# Side-chain swaps in a minibinder against the RexA helicase domain

The starting design was a 69-residue minibinder with four β-strands and a helix. It lay against the UvrD-like helicase C-terminal domain of RexA, an exonuclease/helicase subunit from Lactococcus lactis subsp. cremoris. All structures and binding changes described here were computed, and none was observed in an experiment.

Target sequence: VQGNISDYPVEAEKDFYPELLLYKENTSEEEIEDSEVKISDGEIKGAAQEIKKLIEYGVEPKDIAILVRSKSNNNKIEDILLSYDIPVVLDEGRVDFLKSMEVLIMLDVLRAIDNPLYDLSLVAMLRSPLFGFNEDELTRISVQGSRDLRFWDKILLSLKKEGKNPELINLSLEQKLKAFNQKFTEWRKLVNKIPIHRLLWKIYTETYYFDYVGALKNGEMRQANLQALSVRAESYESSGYKGLFKFVRLINKFMEQNNDLASVNIKLPQNAVRVMTFHKSKG

Starting binder sequence: GPRATRLSYLHRGNRVTIHSFPAKSPNADSIDIIILTHDGEEYEMEMKNATSDEAQQFAKDKIDYLDSQ

Predicted complex (target, then binder):
Amino acid sequence: VQGNISDYPVEAEKDFYPELLLYKENTSEEEIEDSEVKISDGEIKGAAQEIKKLIEYGVEPKDIAILVRSKSNNNKIEDILLSYDIPVVLDEGRVDFLKSMEVLIMLDVLRAIDNPLYDLSLVAMLRSPLFGFNEDELTRISVQGSRDLRFWDKILLSLKKEGKNPELINLSLEQKLKAFNQKFTEWRKLVNKIPIHRLLWKIYTETYYFDYVGALKNGEMRQANLQALSVRAESYESSGYKGLFKFVRLINKFMEQNNDLASVNIKLPQNAVRVMTFHKSKG
Amino acid sequence: GPRATRLSYLHRGNRVTIHSFPAKSPNADSIDIIILTHDGEEYEMEMKNATSDEAQQFAKDKIDYLDSQ
């Protein structure tokens, strides 16, 4: 059950592309048990050459699909197809995960990492299950500086015990703030050094957040939503260097409500080779 | 549920990527985020309620403009 170029709707091409299938539009999906298999550059280049032949014969890109067993190779497939001047469209998954509480918390974490002077996101992160600061603790930090000061500056004053009420930073709170600052500073240093999706998994792991959401009601779905956020970040990184700021801004713009405006959006078919995931079936 | 897509292609040798976020409901906007690279510089543009053809044409017009400079 390997990559093929074939007549469609009923025939997959005989497979000299063991992890890829090529077919014309109107293909019914064949389900295959999920597997994570690396596809060689040579296999993808071979498929791209065959696609170029089909296009030269008059087949439109929108009528061609590449079937893969998993999305793990999609960025490589995209890059290679583009090197042959073949337009490609990828499925990036559902977007309803962006409304989930576990993802919204992570978006606040990312906003705070990007700009710790944004008080709403910084405080949301501190209050979240990642760090668990309660209202008393946040108040004790808040009173270390005037109302004009950003909360980040109040954290720094708290750590130095140089605020207006240094006695309110007791040992327990001081230790909690130091643990937070150590992780937060490390994450901020990594922003331009590792991909955003890897930063997300580092945060999930170091704060035990992935396991935490898994223990909640609907935990598997919540974990899937955190995975989807990571996949989304990887997708944006594939277009070249993206930076955390641009990723966060992209997500923020999508999430801005437009409740006063009613519209129906009709998307026409894209003239591009579609990369589709399929699943094994018992049949 | 509605699904996001990523379309990538070359226009005159310049990589264009269009991230399409469909409307979540009849009352919500769809959003396309267009990212392209021209002469090592990255450009980002946003369109609301655009068709795929409109987003692609906008990217092509941007590249054609940049090439004319």

The binder's first strand paired with a target strand through backbone hydrogen bonds to V88, L90, E92 and G93. Beside this seam, binder R6 and R15 met the target's acidic E78. Further across the sheet, binder F21 and I33 rested on a hydrophobic patch around target L250, while glutamates on the fourth strand faced target K246, R249 and K253.

Each step made one swap in the incumbent, the best design so far, and was judged against it.

## Step 1: R6I

Binder R6, on the first strand, formed salt bridges with target E78 and E92 and hydrogen bonds with N75, S235 and S238. Replacing it with isoleucine was strongly disfavored by the calculation.

The variant could not be placed reliably on the target. A short hydrocarbon side chain offers neither charge nor hydrogen-bond donors, so the swap probably dismantled a polar network that anchored the strand. R6 stayed.

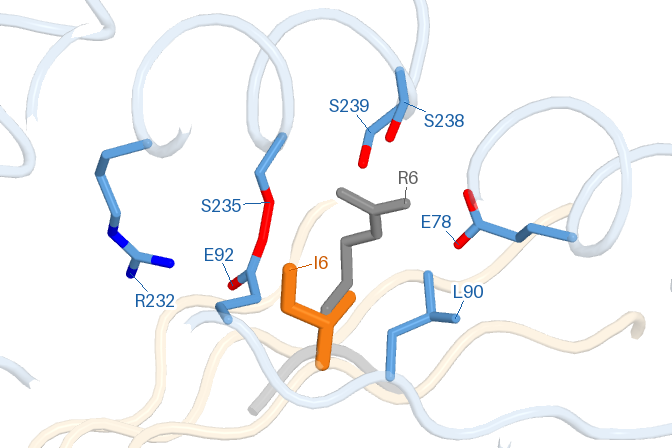
R6I laid onto the earlier pose near target E78, E92, S235 and S238, with the old side chain gray, the new one orange and target residues blue. Only one of the repeated predictions is pictured each time, with dashes for its possible hydrogen bonds; only those that persist from model to model count as bonds in the text.

## Step 2: S52A

In the binder's helix, S52 only grazed target K267, L268 and Q270. The calculation was essentially indifferent to alanine here.

A52 still brushed K267 and Q270, and a few binder loop contacts disappeared elsewhere. The hydroxyl apparently contributed little in this pose, and the starting design remained the incumbent.

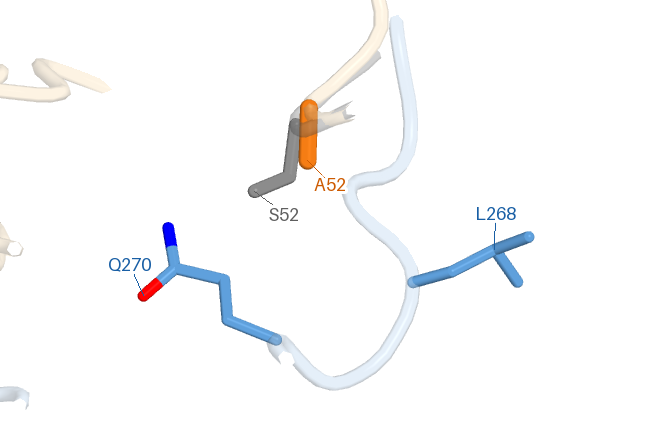
S52A beside target L268 and Q270.

## Step 3: F21M

Binder F21, on the second strand, lay against target R232, L250 and F254. Methionine in its place was favored by the calculation.

M21 kept the contact with F254 and reached V95, giving up R232 and L250. Binder I33 also gained F254 and S52 hydrogen-bonded to target Q270, although hydrogen bonds to target S263 were lost. A flexible hydrophobic chain may have fitted this patch more easily than a rigid ring. F21M was carried forward.

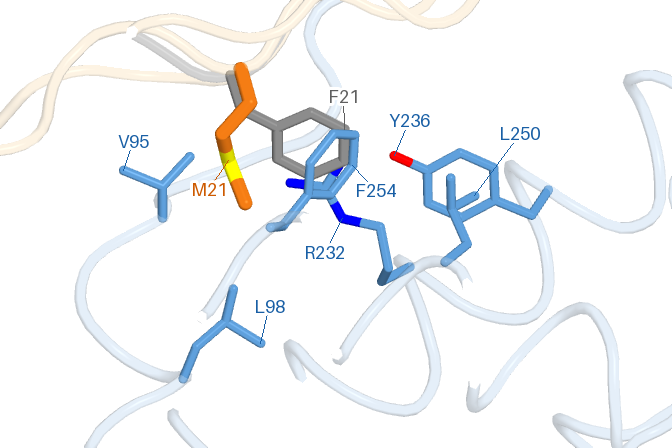
F21M among target V95, R232, Y236, L250 and F254.

## Step 4: E44M

On the fourth strand, binder E44 leaned against target Y241 and made a salt bridge with R249. The calculation heavily disfavored the swap to methionine.

No dependable pose emerged. Methionine has a similar reach to glutamate but no charge, which suggested that this lysine- and arginine-rich surface preferred an acidic partner. The incumbent kept E44.

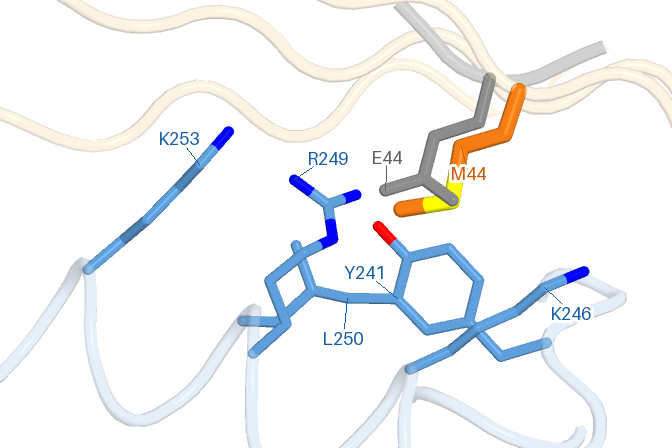
E44M laid onto the earlier pose near target Y241, K246, R249 and K253.

## Step 5: I31Y

Binder I31, on the third strand, touched target F254. Tyrosine was neither favored nor disfavored to any clear degree.

The pose shifted, leaving Y31 without a consistent partner. Binder M21 traded target V95 for L250 and binder P2 reached L261, while binder D32 lost its salt bridge to K267 and I33 left L250. These gains and losses may have roughly cancelled. The swap was not kept.

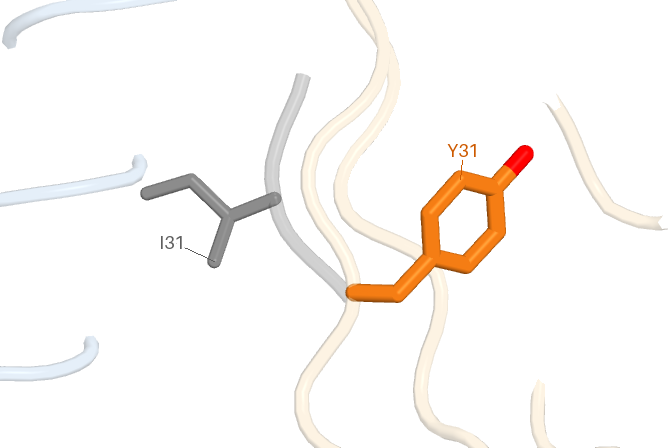
I31Y with the old binder laid onto the new pose, where no target residue is close enough to be drawn.

## Step 6: Y9F

Binder Y9, on the first strand, rested against target P87. Removing its hydroxyl to give phenylalanine made little difference to the calculation.

F9 made the same contact. Aromatic faces stack well against proline rings, and that interaction evidently did not need the hydroxyl. Y9 remained in the incumbent.

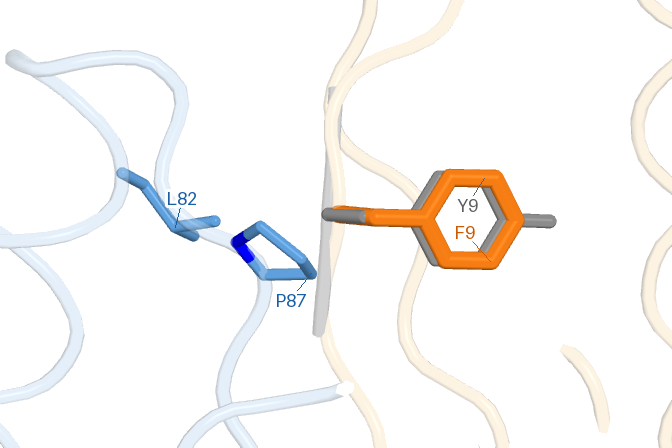
Y9F near target L82 and P87, with the old binder laid onto the new pose.

## Step 7: S8A

Binder S8 hydrogen-bonded to target E78, nestled against L82 and paired through its backbone with V88. The swap to alanine was sharply disfavored by the calculation.

The model no longer settled on a trustworthy pose. Alanine retains the backbone groups needed for strand pairing, so the likely loss was the hydroxyl's bond to E78. The same chemical change that had mattered little at peripheral S52 was costly within the seam, and S8 was retained.

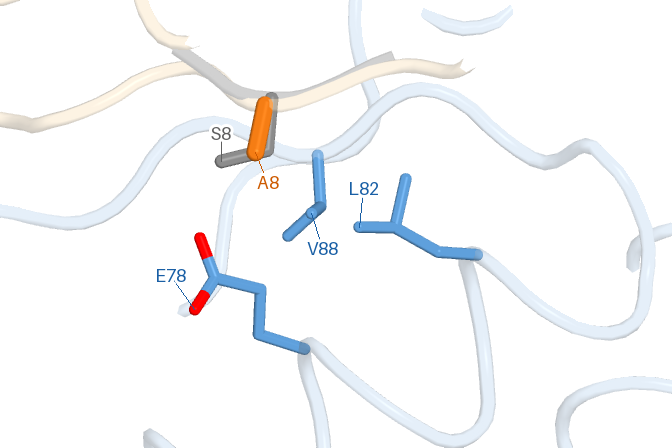
S8A laid onto the earlier pose beside target E78, L82 and V88.

## Step 8: Y9H

This step exchanged binder Y9, still against target P87, for histidine. The calculation disfavored it by a wide margin.

The binder's placement became uncertain. Since phenylalanine had been tolerated, the missing hydroxyl was an unlikely explanation. More probably, the smaller, more polar imidazole covered the proline less well than a six-membered carbon ring. The incumbent was unchanged.

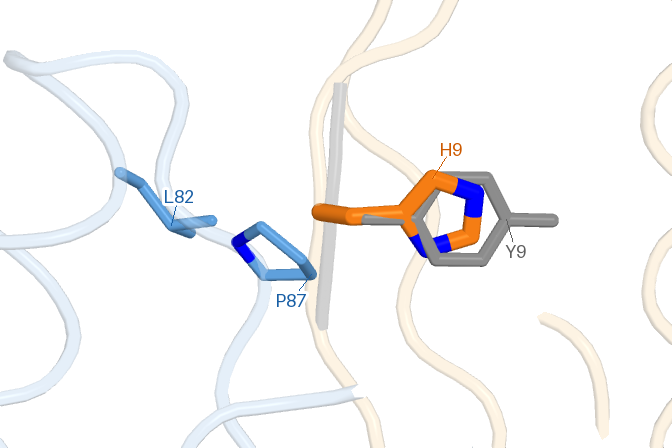
Y9H laid onto the earlier pose near target L82 and P87.

## Step 9: I33A

Binder I33, on the third strand, pressed against target L250 and F254. Shortening it to alanine was favored by the calculation.

A33 made only glancing contact with Y241 and L250, and binder E44 lost its salt bridge to R249. The contacts therefore did not explain the gain, though removing a branched side chain may have relieved crowding. I33A joined F21M in the incumbent.

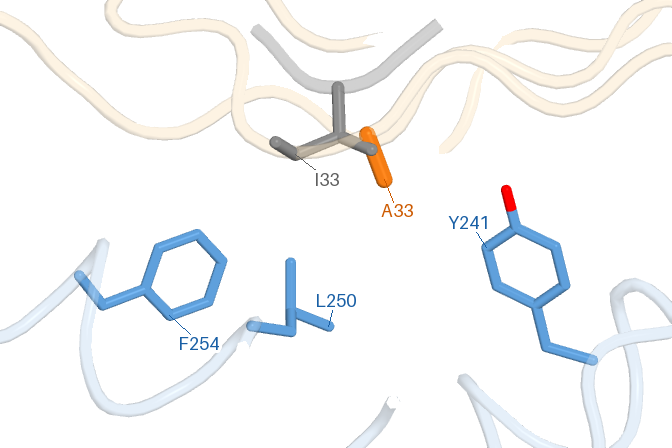
I33A facing target Y241, L250 and F254.

## Step 10: L7F

On the first strand, binder L7 touched target Q270. Phenylalanine at this position was disfavored by the calculation.

F7 kept Q270 and added V89 and A272, while neighboring R6 gained contact with target L90. More contact thus did not mean better predicted binding. The ring may have been awkwardly bulky beside the paired strands, but the contacts gave no clear cause. L7 stayed.

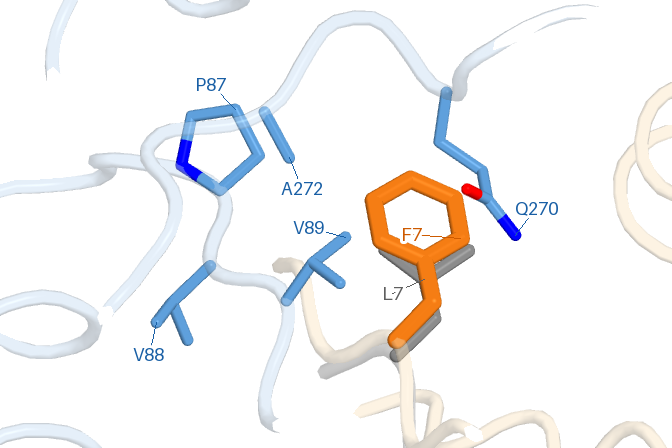
L7F beside target P87, V89, Q270 and A272.

## Step 11: K24M

Binder K24, in the loop after the second strand, by now lay against target D260. The calculation strongly favored its replacement by methionine.

M24 settled against target V95, K99 and F254. Binder M21 regained L250 and L10 reached D85, although P2 drew away from V95. Methionine probably extended the hydrophobic cluster around M21 and could lie beside K99 without the repulsion a lysine would meet. The incumbent became F21M/K24M/I33A.

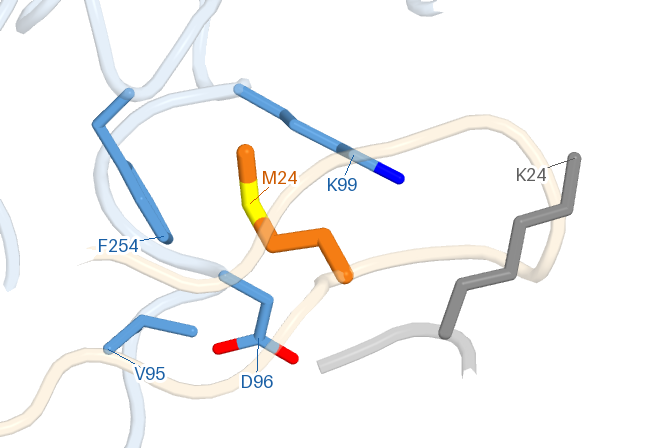
K24M near target V95, D96, K99 and F254, with the old binder laid onto the new pose.

## Step 12: P2A

Near the binder's N-terminus, P2 only skimmed target G93, R94 and V95. Alanine here was strongly disfavored by the calculation.

A2 skimmed the same residues, so local contacts did not account for the result. Further away, binder H19, I31 and A33 lost contact with target Y236, F254 and L250, respectively, while binder E46 gained packing against K253. Proline's constrained backbone may have helped set the angle of the sheet. P2 was kept.

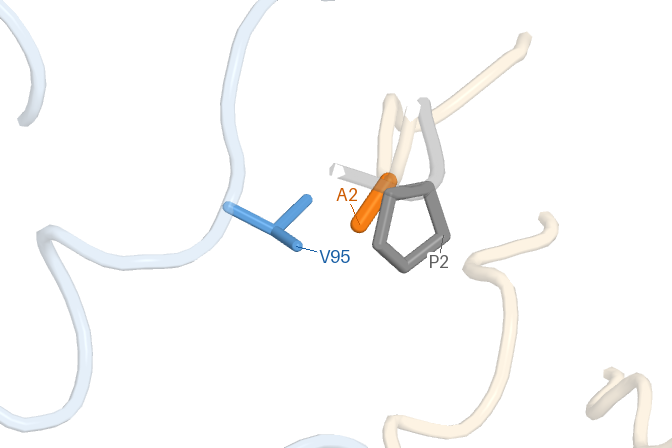
P2A next to target V95.

## Step 13: E44V

Binder E44 now lay against target Y241 and K246, forming a salt bridge with the lysine. The calculation disfavored a swap to valine.

V44 held on to Y241 but lost K246. New contacts from binder A33 to Y241 and from T51 to target N265 apparently did not compensate. As with methionine, removal of the negative charge was the likely cost, and E44 again stayed.

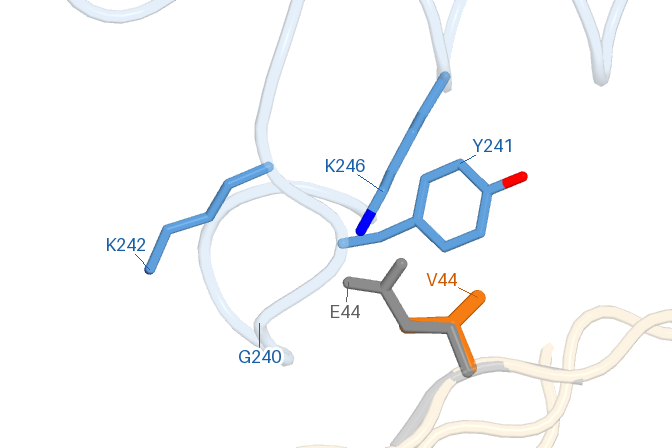
E44V near target G240, Y241, K242 and K246.

## Step 14: D53E

Binder D53, in the helix, lay at the fringe of the interface near target L268. Lengthening it to glutamate left the calculation's verdict about the same.

E53 touched L268 just as lightly. The swap preserved the charge and found no new partner, which probably explained its lack of effect. It was not adopted.

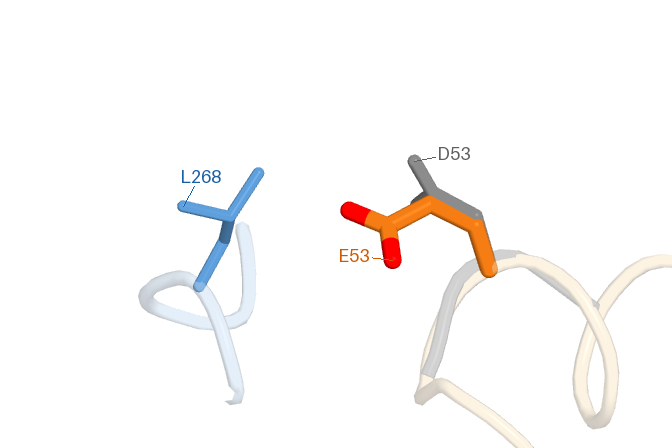
D53E beside target L268.

## The resulting design: F21M/K24M/I33A

The best design overall carried F21M/K24M/I33A. It was strongly favored over the start by the calculation, and its interface was predicted with confidence.

Final binder sequence: GPRATRLSYLHRGNRVTIHSMPAMSPNADSIDAIILTHDGEEYEMEMKNATSDEAQQFAKDKIDYLDSQ

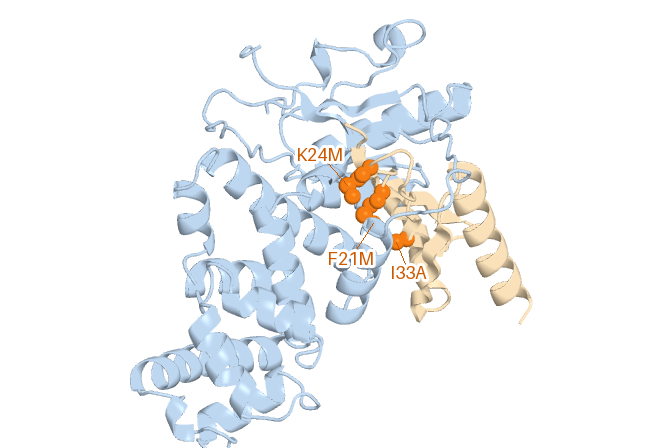
The whole final complex, with the target pale blue, the binder pale orange and the side chains that differ from the start shown as orange spheres.

## What the predictions favored against this target

The predictions favored a first strand paired with target V88–G93 and secured by specific side chains: arginine at binder position 6 and serine at 8, both engaging target E78, and tyrosine or phenylalanine at 9 over target P87. Leucine was preferred to phenylalanine at 7, and proline to alanine at 2, despite its slight contact.

On the hydrophobic patch formed by target V95, L250 and F254, they favored flexible methionines at binder positions 21 and 24, with a small alanine at 33. Facing target K246 and R249, they favored glutamate at binder position 44. The swaps tried at 31, 52 and 53 offered no clear advantage.

By these predictions, the changes to avoid were stripping the polar groups from binder positions 6 and 8, putting histidine at 9, replacing the proline at 2, making 44 hydrophobic, and adding bulk merely to gain contacts.